Nanobody substitutions against an RNA-binding protein from Eubacteriales

The surface covered by this nanobody ran from a set of strands, across a neighbouring loop, to the end of a helix and the loop that follows it. It mixed hydrophobic side chains with charged ones, and belonged to an RNA-binding protein from Eubacteriales, of which the sequence used may be a single domain. All structures and changes in binding described here were predicted by computation, and none was measured.

Target sequence: MPFDVSDIVSPTRGHDSGTLLFIVKLEDNYAYLVDGKHRPLSRPKKKNIRHIRRVGRSDCPAAEKIRKGEPLTDSEIRRSLARFATGASEDEGGM

Starting nanobody: QVQLQESGGGLVQPGGSLRLSCAASGTKLSWGDLGWYRQAPGKERELVASIFLADFTEYAESVEGRFTISRDNVKNTLYLQMNSLKPEDTAMYYCRDERSGSWGQGTQVTVSS

Computed backbone of the complex, before any changes:
């Protein structure tokens, strides 16, 4: 399968295209997605994998916790996705 | 090795309640990906309720509002509280650890007048 748990993906349909979310669970042709904001850990969005695309993968602490099934927070999710989106520089505290 | 053992099934009248338990060893149920399934005679095994992450739960439409999945991290036990039972809830009930794919042996629930 082309998708794995902890992949960072984006919807390919609707006005939400271009947003980033983590896959936290895969079930047949569906993925459960969280972004720690509109889709918090307590309310993941279930999406058909045909309607998402892999944007990348991160070895950040949040991704490791997702793969191991360990507790994490919505804030950790938001920070990790923001860092991924900016390509986080070791030199700067901003983008 | 993950091992799961269901208990709490039995014979109950329509409108009654039962609580099923699934004791786990070889894995921790905290933040796990877990489900209760059932199989009625002549039918395929179907997902009844699931719980994962920070206790996000999902239910089959046929049991929504009547069944509640939960877990006790201290006892490492998954539960299914079944209220307002109907004859169509009659089935063998199984717990599953979705991460390992392990199944319990099942516990029979029979709802009949």
């Amino acid at each position: 399968m082309p998708f794995d748990v902890s992949d960072i993906v984006s919807p390919t349909r609707g006005h939400d295209s271009g947003t980033l979310l983590f896959i936290v669970k895969l079930e047949d042709n569906y993925a459960y997605l969280v972004d720690g904001k509109h889709r918090p850990l307590s309310r993941p969005k279930k999406k058909n994998i045909r309607h998402i695309r892999r944007v990348g993968r991160s070895d950040c602490p949040a991704a490791e916790k997702i793969r191991k099934g360990e507790p994490l927070t919505d804030s950790e999710i938001r920070r990790s996705l923001a860092r991924f989106a900016t390509g986080a520089s070791e030199d700067e505290g901003g983008m | 090795q993950v091992q799961l053992q269901e208990s709490g099934g039995g014979l109950v009248q329509p409108g009654g309640s039962l609580r099923l338990s699934c004791a786990a060893s070889g894995t921790k149920l905290s933040w796990g990906d877990l489900g209760w399934y059932r199989q009625a005679p002549g039918k395929e095994r179907e997902l009844v309720a699931s719980i994962f992450l920070a206790d996000f739960t999902e239910y089959a439409e046929s049991v929504e509002g009547r069944f509640t999945i939960s877990r006790d991290n201290v006892k490492n036990t998954l539960y299914l509280q079944m209220n307002s039972l109907k004859p169509e809830d009659t089935a063998m009930y199984y717990c599953r650890d979705e991460r390992s794919g392990s199944w319990g042996q099942g516990t029979q629930v029979t709802v009949s007048s």

Residues are numbered sequentially along each chain, without an antibody numbering scheme. At the start, the binder's CDR1 loop placed W31 on target P71 and L72, while D33 formed a salt bridge with target K25. In CDR2, F52, L53 and F56 lay across target V24, K25, Y32 and P44, and E58 hydrogen-bonded to target Y32. In each round a script made substitutions in the working design, the best nanobody so far, and the variant was compared with it.

Round 1 made S30→D + D33→S in CDR1, and the variant scored below the starting design. S30 had no stable contact, but D33 lay against target K25 and paired with its charge. Serine is short and neutral, so losing that salt bridge was a plausible cause, although the new aspartate may also have mattered. The variant could not be placed reliably on the target.

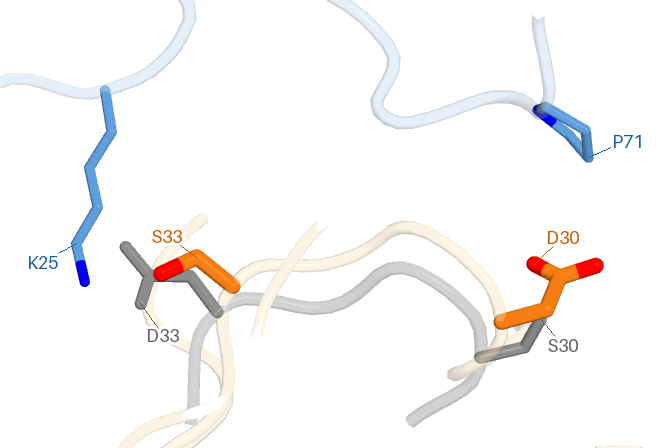
S30→D and D33→S near target K25 and P71, with old side chains in gray, new ones in orange and target residues in blue. Dashes in these pictures mark polar contacts in a single prediction; a bond that most other predictions lack is treated as absent in the text.

In round 2, S30→T + F52→Q was predicted to weaken binding greatly. The CDR2 ring of F52 had rested on target K25, Y32 and P44, and a polar glutamine would cover their nonpolar parts poorly. That seemed a likelier cause than the mild change at position 30, but no dependable model of the complex emerged.

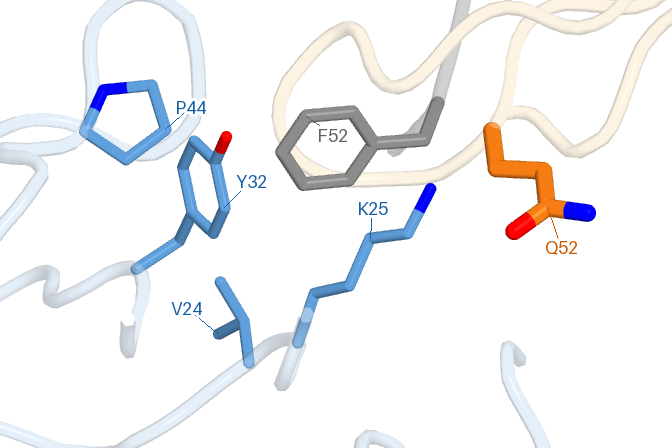
F52→Q with target V24, K25, Y32 and P44.

W31→M, alone in round 3, was predicted to bind worse. Tryptophan had laid a flat face on target P71 and L72. Methionine is also hydrophobic, but narrow and flexible, and its placement was uncertain. The result suggested that this proline-containing patch preferred a ring.

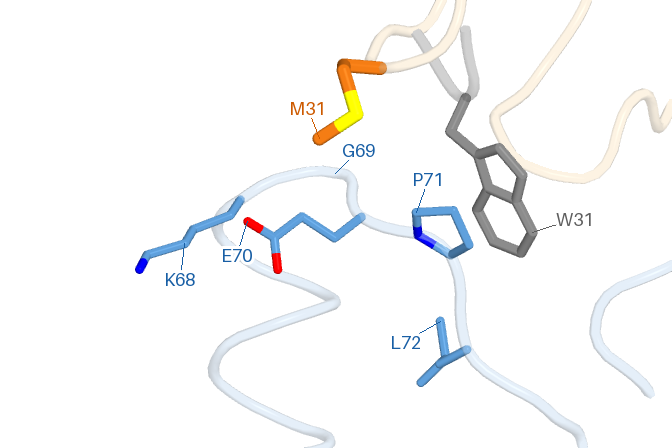
W31→M beside the target stretch from K68 to L72.

Round 4 combined W31→Q + F56→L and scored far below the working design. It removed the CDR1 ring from target P71 and L72 and a CDR2 ring from target Y32 and P44. Glutamine is polar and leucine cannot stack as phenylalanine does, so either could have contributed. No clear binding arrangement was found.

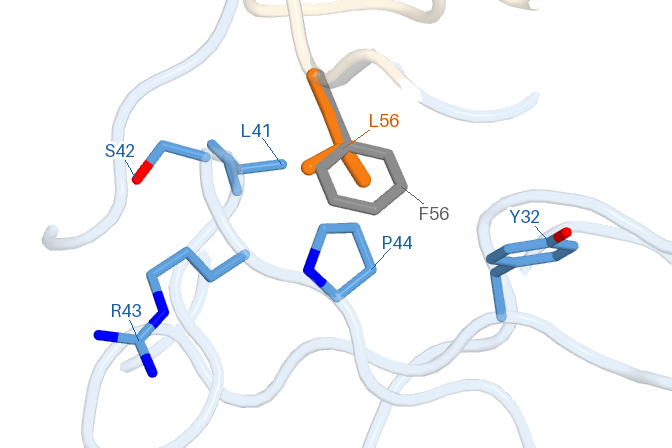
F56→L with target Y32 and L41 to P44.

R99→Y in CDR3, tried in round 5, was predicted to be very damaging. The arginine had only grazed target I66, K68 and G69, and the variant's position was unresolved, so the contacts did not explain so large a loss. A flexible, positive side chain may have suited the end of the target helix, where backbone carbonyls are exposed.

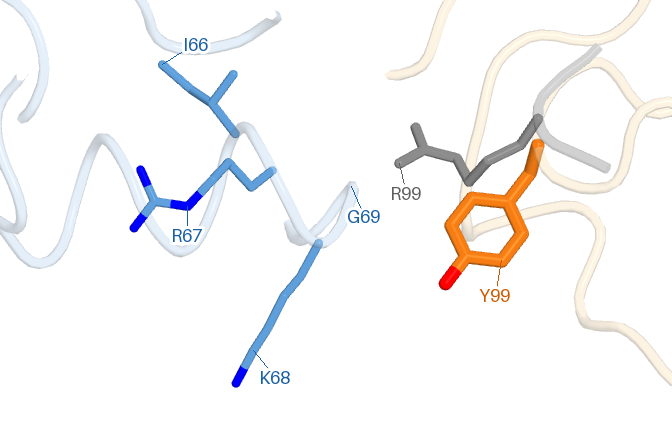
R99→Y beside target I66, R67, K68 and G69.

With S30→R + F52→S, round 6 was predicted to bind much worse and gave no trustworthy complex. Position 30 had been free of lasting contacts, whereas serine at 52 would leave a gap where phenylalanine had covered target K25, Y32 and P44. This again pointed to the ring, though the added arginine could not be excluded.

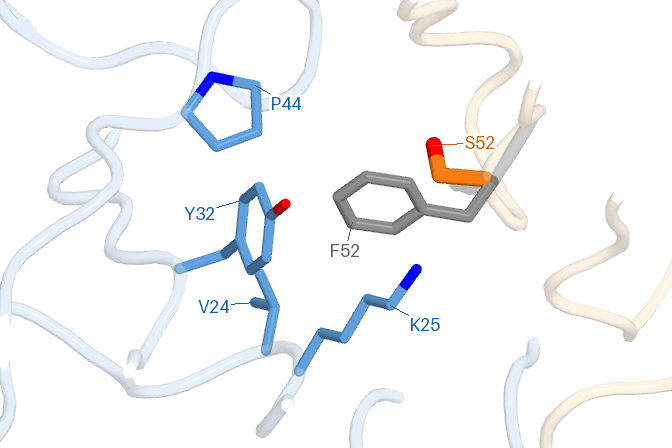
F52→S with target V24, K25, Y32 and P44.

Round 7 introduced W31→F + L53→G, and the pair scored well below the working design. Phenylalanine kept a ring for target P71 and L72, but glycine removed the CDR2 side chain that had leaned on target V24 and probably loosened the loop. With no reliable model, the two effects could not be separated.

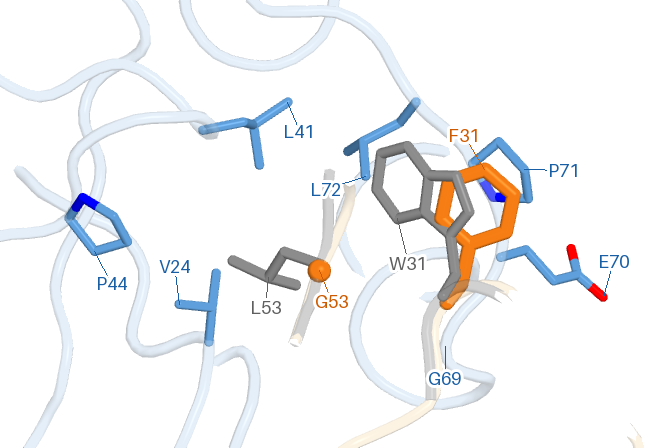
W31→F and L53→G with target V24, L41, P44 and G69 to L72.

L29→I + A54→L, in round 8, was predicted to weaken binding severely. Neither L29 in CDR1 nor A54 in CDR2 had touched the target consistently, and the variant found no definite placement. The contacts left this result unexplained, although branched side chains can alter the shape of a loop.

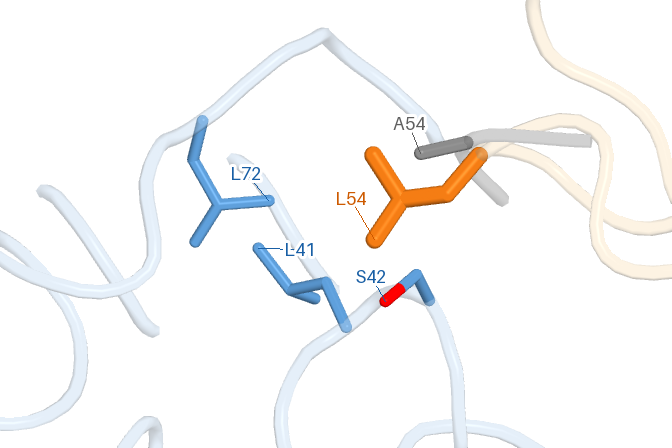
A54→L near target L41, S42 and L72.

The CDR2 pair L53→D + E58→L was predicted in round 9 to be damaging. Aspartate put a charge where leucine had met the hydrophobic target V24. Leucine at 58 removed a negative charge close to target E27, but also the hydrogen bond to target Y32. Any relief from repulsion was apparently outweighed, and the binding geometry was uncertain.

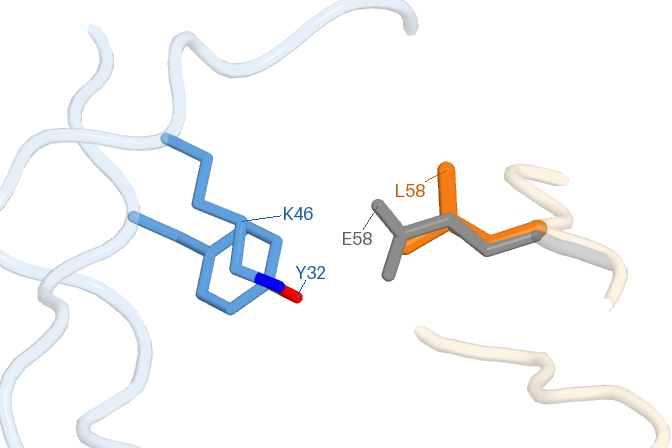
E58→L with target Y32 and K46.

Round 10 made E98→R in CDR3, which was predicted to strengthen binding. The glutamate had no regular partner, while the arginine formed a salt bridge with target E27. That pairing seemed to outweigh the nearby positive charge of target K25. Binder F52 also traded its contact with target Y32 for one with V24. This variant became the working design.

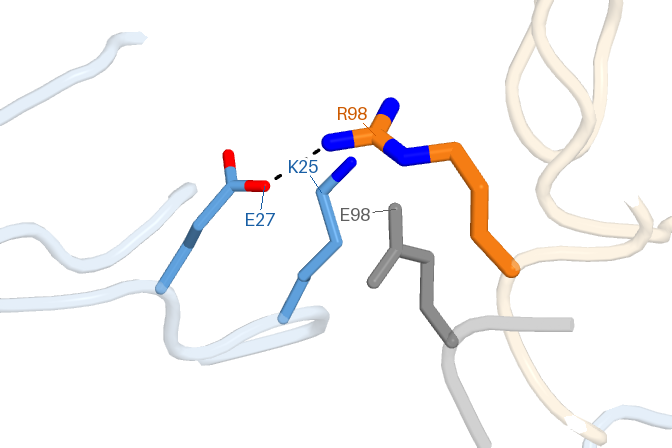
E98→R with target K25 and E27.

In round 11, A54→T + F56→M scored far below the new working design. By then A54 sat against target L41, and F56 against target Y32, S42 and P44. Methionine gave up the aromatic face, and threonine added a branch close to the backbone. Either might have disturbed the fit of CDR2, but the variant could not be positioned with confidence.

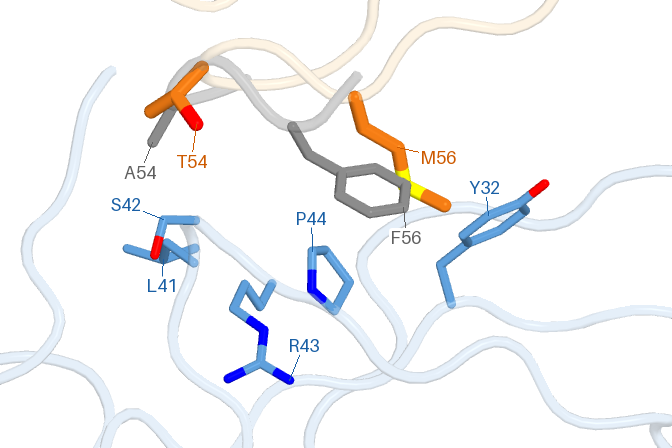
A54→T and F56→M with target Y32 and L41 to P44.

R99→W was predicted to bind much worse in round 12. The arginine had just brushed target G69, and the tryptophan variant had no settled placement, so the contacts again said little. As with tyrosine, the loss of charge or the rigid ring may have been responsible.

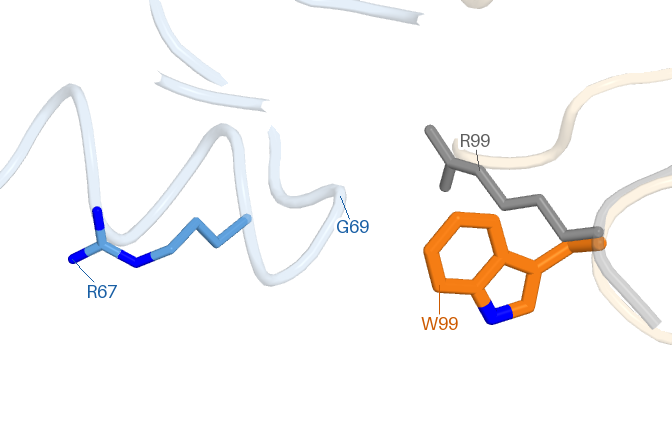
R99→W beside target R67 and G69.

Round 13 paired W31→F + A54→K and was predicted to be advantageous. Phenylalanine kept the contacts that tryptophan had by then made with target L41, E70, P71 and L72. Lysine, whose long stem can lie along a surface with its charge exposed, stayed on target L41 and reached S42, which binder F56 no longer touched. Both substitutions were carried forward, and neither could be credited alone. The compatibility of F31 here suggested that glycine at 53 had been the main problem in round 7.

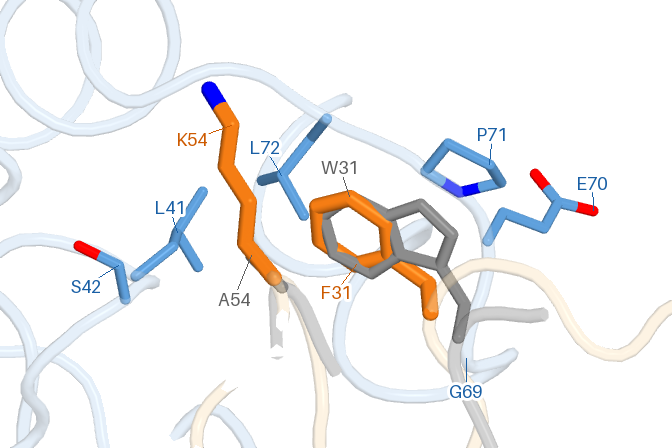
W31→F and A54→K with target L41, S42 and G69 to L72.

F52→Y, the only substitution in round 14, was predicted to weaken binding sharply. F52 had been lying on target V24 and K25, and the tyrosine variant gave no dependable complex. Since the only addition was a hydroxyl, the site probably lacked room or a hydrogen-bonding partner for it.

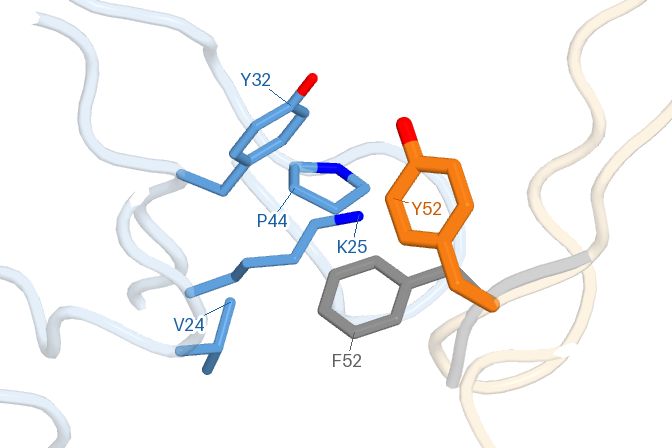
F52→Y with target V24, K25, Y32 and P44.

The round 15 variant, K28→T + G32→K in CDR1, scored above the working design and replaced it. Position 28 had no persistent contact before or after, and K32 only skimmed target G69, which the glycine had not engaged. The clearer changes lay elsewhere: L53 spread onto target L41 and P44, and R99 hydrogen-bonded to the backbone of target R67. One or both substitutions may have acted indirectly, by adjusting how the loops sat.

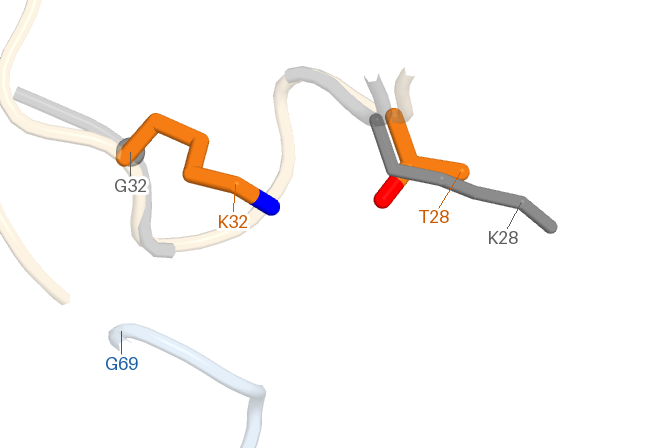
K28→T and G32→K, with target G69.

Round 16 tested F31→N + L53→M, which was predicted to be highly damaging. Small, polar asparagine was a poor match for the surface F31 had covered on target L41, E70, P71 and L72. Methionine kept position 53 hydrophobic but changed the shape presented to target V24, L41 and P44. Neither new side chain could be located reliably.

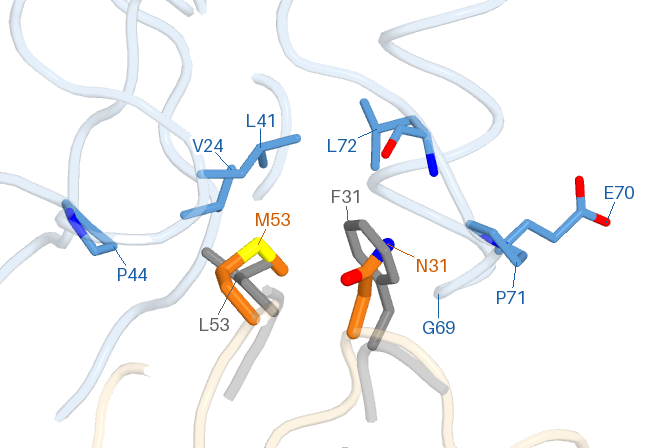
F31→N and L53→M with target V24, L41, P44 and G69 to L72.

In round 17, F31→Y + R99→Y was predicted to bind far worse, with no clear arrangement on the target. Tyrosine at 99 could not reproduce arginine's reach to the backbone of target R67 and along K68. It had already scored poorly alone, so the round said little about an extra hydroxyl at 31.

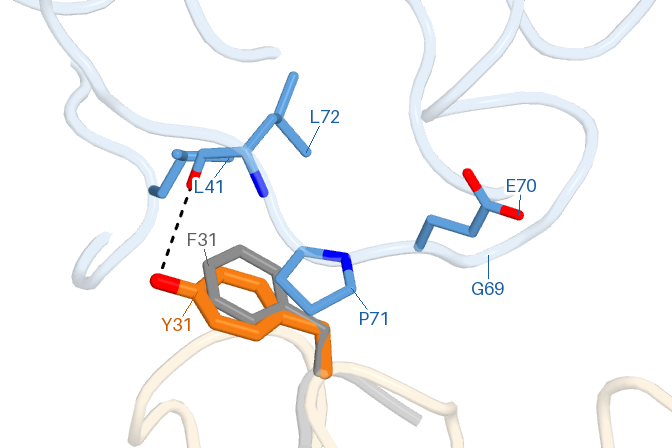
F31→Y with target L41 and G69 to L72.

L53→G + R98→D scored far below the working design in round 18. Glycine removed the side chain that bridged target V24, L41 and P44, and aspartate replaced the salt bridge to target E27 with a likely repulsion. Both were plausible causes, and the complex was poorly defined.

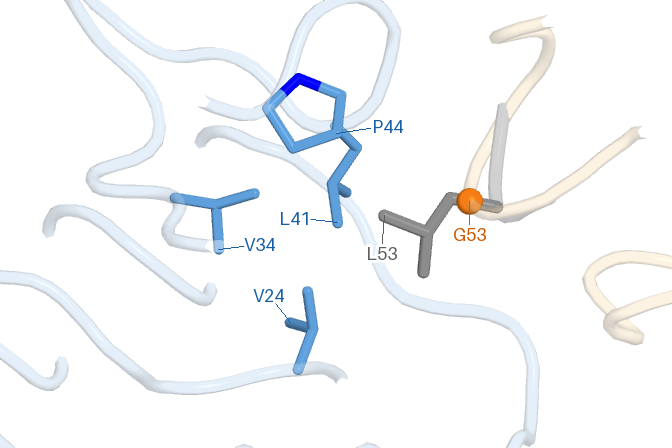
L53→G with target V24, V34, L41 and P44.

Round 19 made K54→Q + F56→D, and binding was predicted to weaken markedly. K54 had lain along target L41 and S42, with a backbone-to-backbone hydrogen bond to L41 that glutamine could in principle keep. Replacing the ring on target Y32 and P44 with a small, charged aspartate looked more disruptive, but there was no reliable model to confirm it.

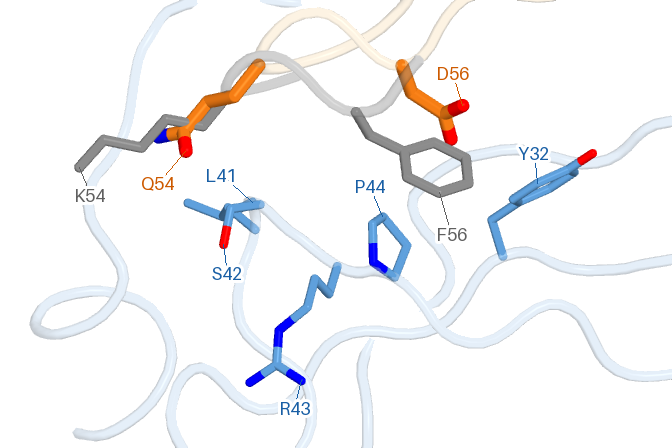
K54→Q and F56→D with target Y32 and L41 to P44.

The best design overall came from round 15 and carried K28→T + W31→F + G32→K + A54→K + E98→R. It was predicted to bind far better than the starting nanobody, with moderate confidence in the modelled interface.

Final nanobody: QVQLQESGGGLVQPGGSLRLSCAASGTTLSFKDLGWYRQAPGKERELVASIFLKDFTEYAESVEGRFTISRDNVKNTLYLQMNSLKPEDTAMYYCRDRRSGSWGQGTQVTVSS

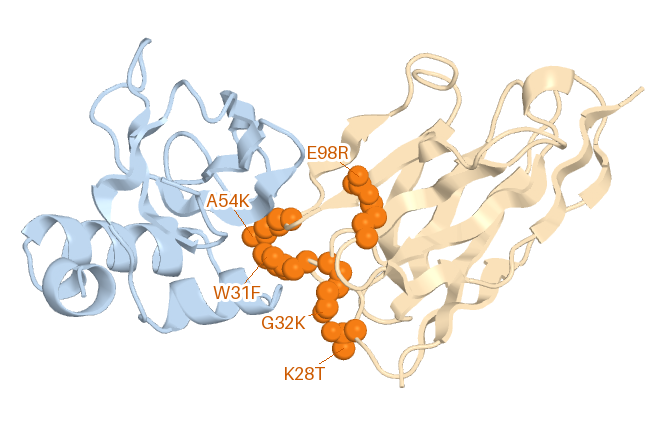
The final complex, with the target in pale blue, the binder in pale orange and side chains that differ from the start as orange spheres.

The predictions favored a hydrophobic centre on the binder. This meant phenylalanine or tryptophan at 31 over target L41 and E70 to L72, phenylalanine at 52 on target V24 and K25, leucine at 53 across target V24, L41 and P44, and phenylalanine at 56 on target Y32 and P44. Around it they favored D33 paired with target K25, R98 paired with target E27, E58 hydrogen-bonded to target Y32, K54 along target L41 and S42, and R99 at the backbone of target R67. T28 and K32 were favored as a pair, despite little direct contact.

Single substitutions argued against methionine at 31, tyrosine at 52 and tyrosine or tryptophan at 99, and for arginine over glutamate at 98. Paired substitutions suggested, less firmly, avoiding small or polar side chains in the hydrophobic centre, keeping the ring at 56, and preserving the acidic residues at 33 and 58.